The starting design was a 69-residue minibinder that laid two helices against a PLAT domain-containing protein from Streptomyces. All structures and outcomes here came from a structural model, so they are plausible predictions rather than measurements.

Target sequence: MTKVKVRFTGAASHNEGITQGASSLETGIEYQVLEIYTQSEGPNFIRIESIPGQLPGLFDSRLFHVTQSEIPINWRTFIGTNGGISIRPALWHAPGFWESLMDGEEWAVGCYHDEKEKIEST

Starting binder: MSEEEKKKIKKEADKKFNKEMKKERKIFKKIVELLKGKFTPVETDRAWNSFRNKQYLKLLKLLKELFKQ

Predicted starting complex, target first:
């Protein structure tokens, strides 16, 4: 089974920057990771659909324990010109994908659900 | 489940996704457009977490840091 999953361990031991957005997370719940974003300096993030059916968000990786760590073969790594590194399904690297998803563009919404379903069903 | 049933479920899920927080997404998009060039895509995604959770004080703090205030 090739999935990346994490469990939210709670916000109590972390500063405000780390816990940004964490009120949408439930302590002890395991979440499917949809994207890994790492930087040469600063925090690393993971993308989670914290509220089912809503836009996924980026959360500080220090909020979680990794419970499954095998990256699916159809994920790709892209290295940005600023040294940011994104690891996610290859199709989500289409230019402007996350912006198009927020805008509700049909191609992005369909692509998001198709690829998310593949992740959840493996 | 038939392919026809799967397609119907997917179409309904896509419609529900687009209706979810539609007003808030439009407002947030306008804010991001007014701040064009100040947010990277990652910073935009992070700010959305605070906005949708109505954590406006945390969002204001993030904006102050980005504008060195």
């Amino acid at each position: 089974m090739t999935k990346v999953k994490v469990r939210f361990t709670g916000a109590a031991s972390h500063n405000e920057g780390i816990t940004q957005g964490a009120s949408s997370l439930e302590t002890g719940i395991e979440y499917q990771v949809l994207e890994i974003y790492t930087q040469s300096e600063g925090p690393n993030f993971i993308r989670i659909e914290s509220i089912p059916g809503q836009l996924p968000g980026l959360f500080d990786s220090r909020l979680f324990h990794v419970t499954q760590s095998e990256i699916p073969i159809n994920w790709r790594t892209f290295i940005g010109t600023n040294g940011g590194i994104s690891i996610r399904p290859a199709l989500w690297h289409a230019p402007g994908f996350w912006e198009s998803l927020m805008d509700g563009e049909e191609w992005a919404v369909g692509c998001y659900h198709d690829e998310k379903e593949k992740i959840e069903s493996t | 489940m038939s392919e026809e049933e799967k397609k119907k479920i997917k179409k309904e899920a896509d419609k529900k996704f687009n209706k979810e927080m539609k007003k808030e997404r439009k407002i947030f998009k306008k804010i991001v457009e007014l701040l064009k060039g100040k947010f990277t895509p990652v910073e935009t995604d992070r700010a959305w977490n605070s906005f949708r959770n109505k954590q406006y004080l945390k969002l204001l703090k993030l904006l102050k840091e980005l504008f060195k205030q």

On binder helix 1, F17 sat among target L55, L101, V109, Y112 and H113, F28 rested on target M102, and K10 and K29 paired with acidic side chains. On helix 2, V42 lay against target Y37 and F45, D45 formed a salt bridge with target R47, and R46, N49, R52 and N53 hydrogen-bonded to the target backbone. Each design below was made from the best one so far, called the reference. Edits always refer to binder residues.

## Design 1: F17Q and E20D

F17Q with E20D probably bound far more loosely than the reference, and the model could not place it reliably. F17 had filled a largely hydrophobic patch, while E20 had hydrogen-bonded to target Q54. Glutamine would cover that patch poorly and aspartate has less reach, so either edit could have been responsible.

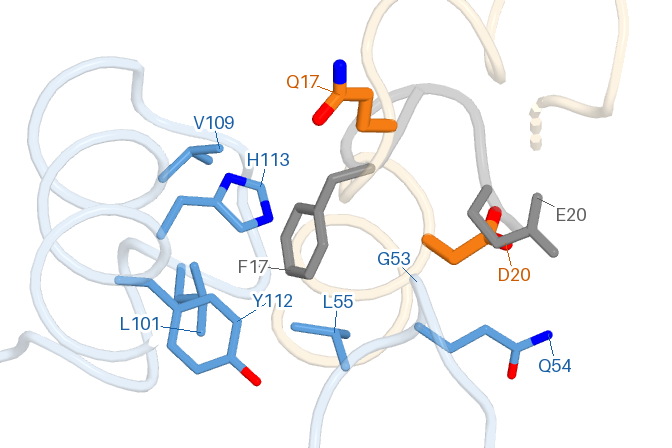
F17Q and E20D near target Q54, L55, V109 and H113, with old side chains in gray, new ones in orange and target residues in blue. In every panel, a dashed line is a polar contact in that particular model; a bond that most other predictions lack is treated as absent in the text.

## Design 2: T44A

Predicted affinity for T44A fell steeply, with no dependable pose. T44, on helix 2, had made no lasting contact with the target, so the contacts did not explain the loss.

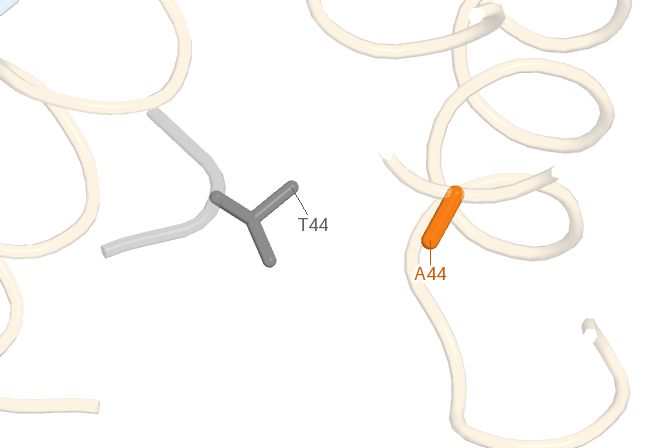
T44A, with no target residue close enough to be drawn.

## Design 3: F28Y

In the model, F28Y appeared to boost binding, and it became the reference. Tyrosine kept the ring against target M102 and added a hydroxyl with no clear partner. Binder M21 and R25 gained packing against target L55 and M102 respectively, and binder K10 gained a salt bridge to target E117, while some packing on target L101, D103 and D114 was lost. The benefit may have come from this resettling of helix 1.

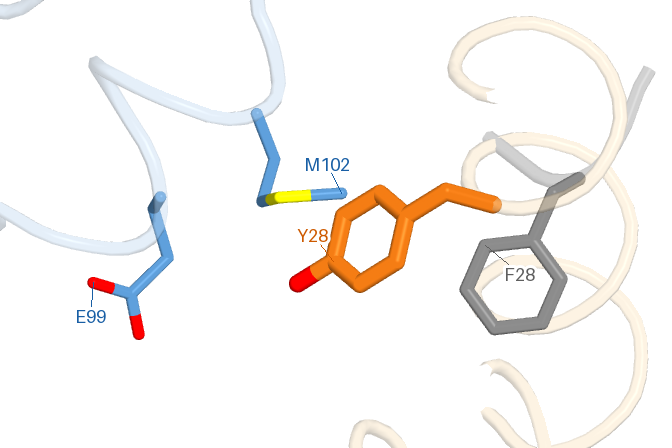
F28Y beside target E99 and M102.

## Design 4: K29V

K29V was predicted to bind much more loosely than the new reference and had no reliable pose. K29 had only grazed target D103. Its positive charge may still have suited that acidic surface, and valine is also a poorer helix former.

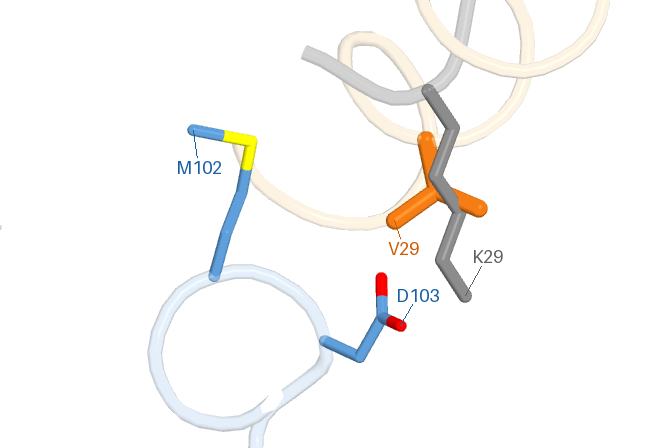
K29V beside target M102 and D103.

## Design 5: Y28K

For Y28K, computed affinity declined sharply and the placement became uncertain. A flexible, charged lysine was presumably a poor substitute for a ring lying against the nonpolar side chain of target M102.

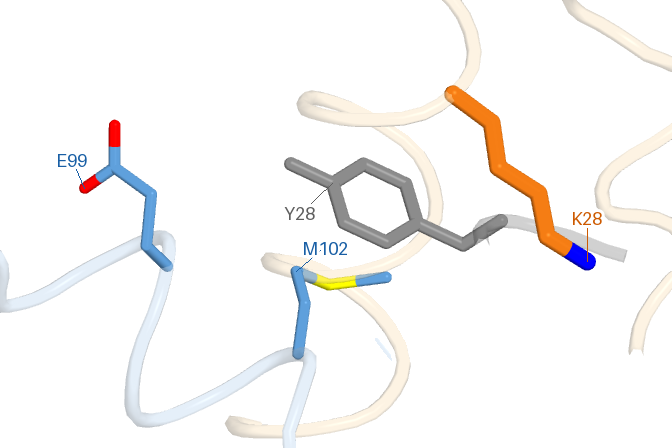
Y28K near target E99 and M102.

## Design 6: R46T

R46T appeared to compromise modelled binding severely, leaving no trustworthy pose. R46 had hydrogen-bonded to the backbone of target G17, Q20 and L58 while lying against target F45 and L58. Arginine offers a long nonpolar stem tipped with hydrogen-bond donors, and threonine was probably too short to do either job.

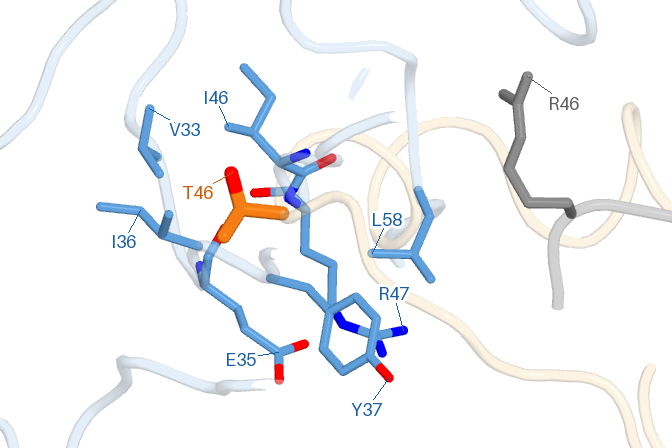
R46T with target E35, Y37, R47 and L58.

## Design 7: Y28I and R52L

Y28I with R52L was expected to be far looser than the reference and could not be placed with confidence. The pair removed the ring on target M102 and the arginine that bonded to the backbone of target L55. A leucine side chain cannot donate that bond, but the effects of the edits could not be separated.

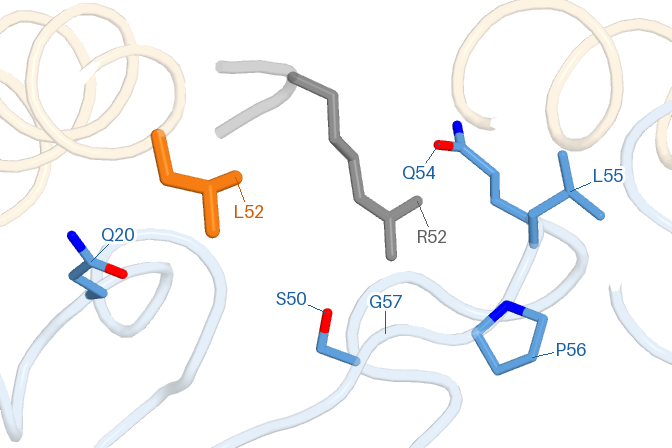
R52L near target S50, Q54, L55 and P56.

## Design 8: N18Y and N53A

The affinity prediction for N18Y with N53A was a large decline, without a settled pose. On helix 1, N18 had bonded to the backbone of target G104, and on helix 2, N53 had bonded to target G21, S23 and S24. Tyrosine may have been too bulky, alanine may have left polar groups unpaired, or both.

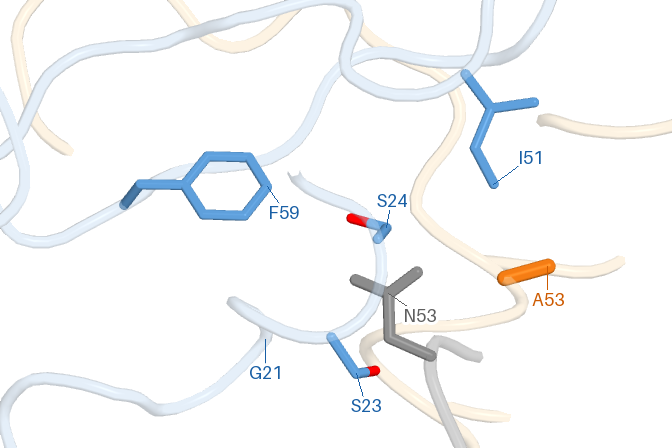
N53A near target G21, S23 and S24.

## Design 9: I27V and Y28F

According to the model, I27V with Y28F weakened binding greatly and left the pose in doubt. Y28F undid the earlier gain at the position facing target M102. Yet the starting design had formed an interface with phenylalanine there, so I27V probably contributed. I27 had no persistent target contact and may have supported the binder's fold.

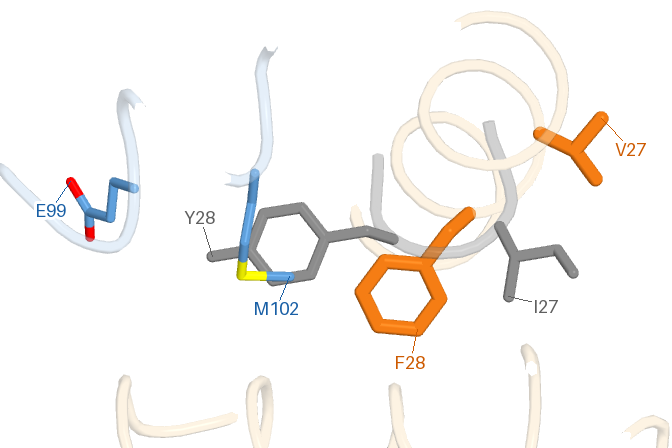
I27V and Y28F with target E99 and M102.

## Design 10: Y28F and V32A

Y28F with V32A came out far looser than the reference in the prediction, again without a reliable pose. Besides removing the hydroxyl near target M102, this shrank V32, which had no regular target partner. Lost packing within the binder was a possible cause, though the contacts could not establish it.

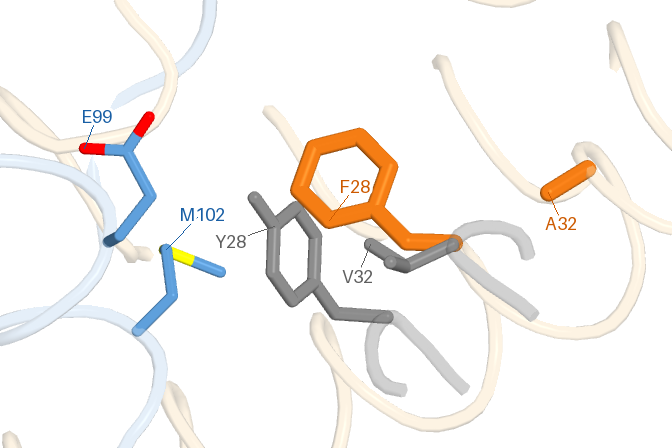
Y28F and V32A with target E99 and M102.

## Design 11: D45E

Predicted affinity for D45E showed no real departure from the reference, and the edit was not kept. Glutamate preserved the salt bridge to target R47 and the packing against target L58, while binder K29 re-engaged target D103. The site seemed to accept an acid of either length.

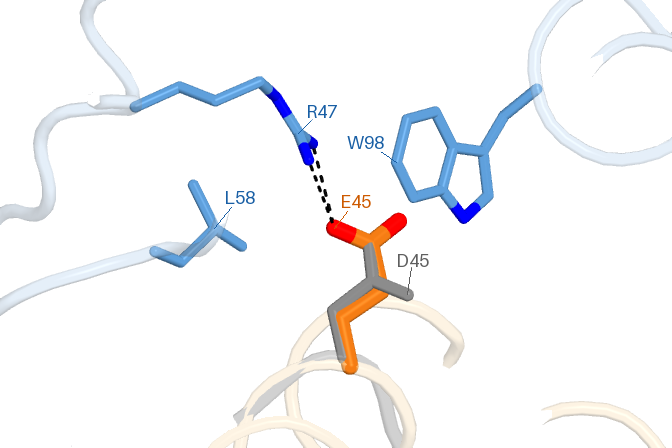
D45E near target R47, L58 and W98.

## Design 12: R25V and R52H

R25V with R52H appeared to damage computed binding badly, and no convincing pose emerged. R25 had lain against target M102 and G104 and bonded to the backbone of target L101 and M102, while R52 had bonded to that of target L55. Neither replacement has arginine's reach or dependable charge, so either could have mattered.

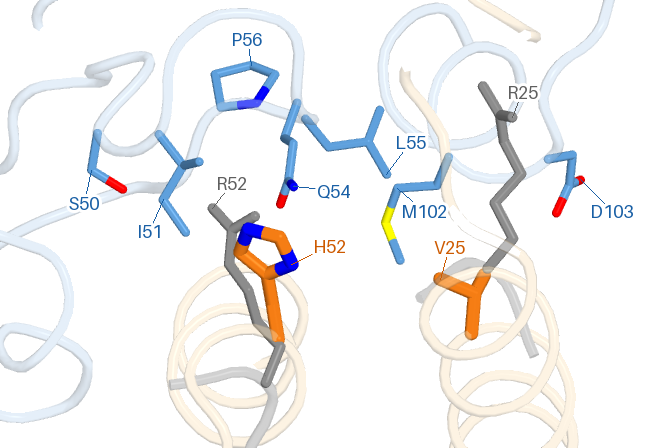
R25V and R52H with target Q54, L55, M102 and D103.

## Design 13: K10N and Y28M

The model put K10N with Y28M far below the reference for binding and could not position it reliably. Asparagine could not keep the salt bridges to target D114 and E117, and methionine offered target M102 no flat ring. The share owed to each edit remained unknown.

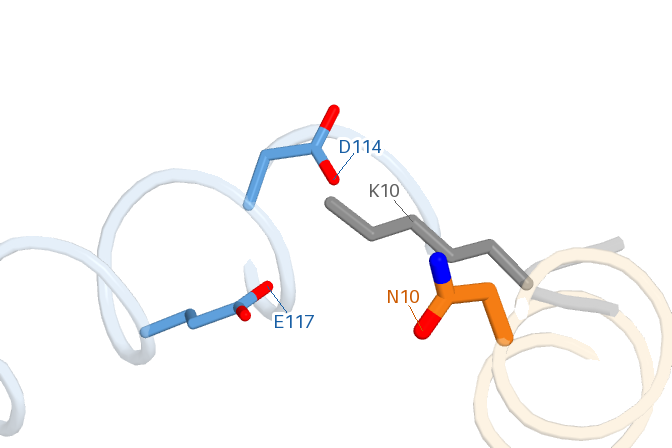
K10N near target D114 and E117.

## Design 14: F17T

Expected affinity dropped heavily with F17T, and the pose became unreliable. In the reference, F17 had nestled against target Q54, L55, V109 and H113. This lone edit suggested that the arrangement needed a large hydrophobic group there, consistent with design 1.

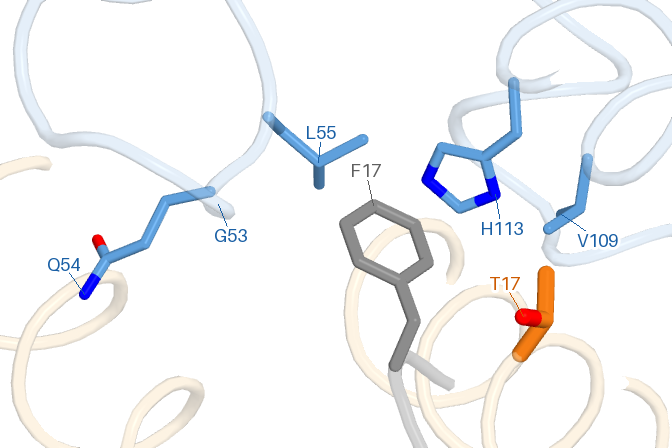
F17T among target Q54, L55, V109 and H113.

## Design 15: L34K and Q55R

L34K with Q55R appeared to boost predicted binding greatly, and this became the reference, still carrying F28Y. Neither new side chain held a steady target contact. L34 had had none either, whereas Q55 had bonded to the backbone of target T19, G21 and A22.

The binder also shifted. Its R25 gained salt bridges to target E99 and D103, and its K29 gained one to target E99. Binder K10 let go of target D114 and E117, and binder D14 left target V109. Releasing the target loop or adding positive charge may have favored the move, but neither edit was tested alone.

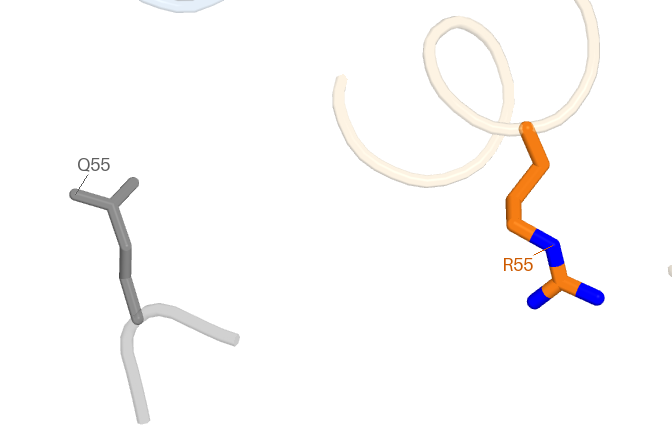
Q55R, with no target residue near enough to be shown.

## Design 16: N53V

N53V was predicted to bind far more loosely than this reference and was dropped. In the shifted pose, N53 had sat against target S24 and I51 and hydrogen-bonded to target S50. Valine kept only the S24 contact. Nearby contacts rearranged too, with binder R52 replacing binder N49 on the backbone of target L55. The site probably needed asparagine's polar amide.

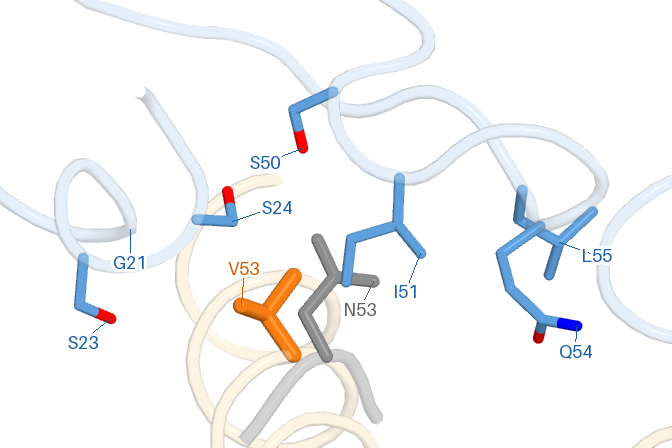
N53V near target S24, S50 and I51.

## The final design and what the target favored

The best was design 15, carrying F28Y, L34K and Q55R. It had a confidently modelled interface and was predicted to bind far better than the start.

Final binder: MSEEEKKKIKKEADKKFNKEMKKERKIYKKIVEKLKGKFTPVETDRAWNSFRNKRYLKLLKLLKELFKQ

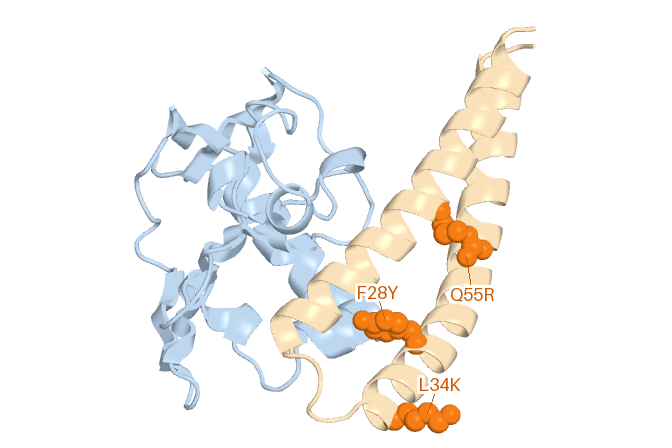
The final complex, with the target in pale blue, the binder in pale orange and the side chains changed by F28Y, L34K and Q55R as orange spheres.

On binder helix 2, the predictions favored arginine at 46 to reach the target backbone, either acid at 45 opposite target R47, and asparagine at 53 beside target S50. Binder N49 and R52 added hydrogen bonds along target Q54 to P56. Nonpolar packing surrounded these, with binder V42 on target Y37, F45 and L58, binder W48 on target M102, and binder Y56 and L57 on target I51.

On helix 1, they favored long, positive side chains at 25 and 29, facing target E99 and D103. Phenylalanine at 17 and tyrosine at 28 were preferred before the shift, although neither was among the final contacts or retested afterwards.

The predictions argued against swapping those rings for small or charged side chains, and against putting short, branched residues at 29, 46 or 53. They also favored leaving binder T44, and probably I27 and V32, untrimmed, even though none held a steady contact with the target.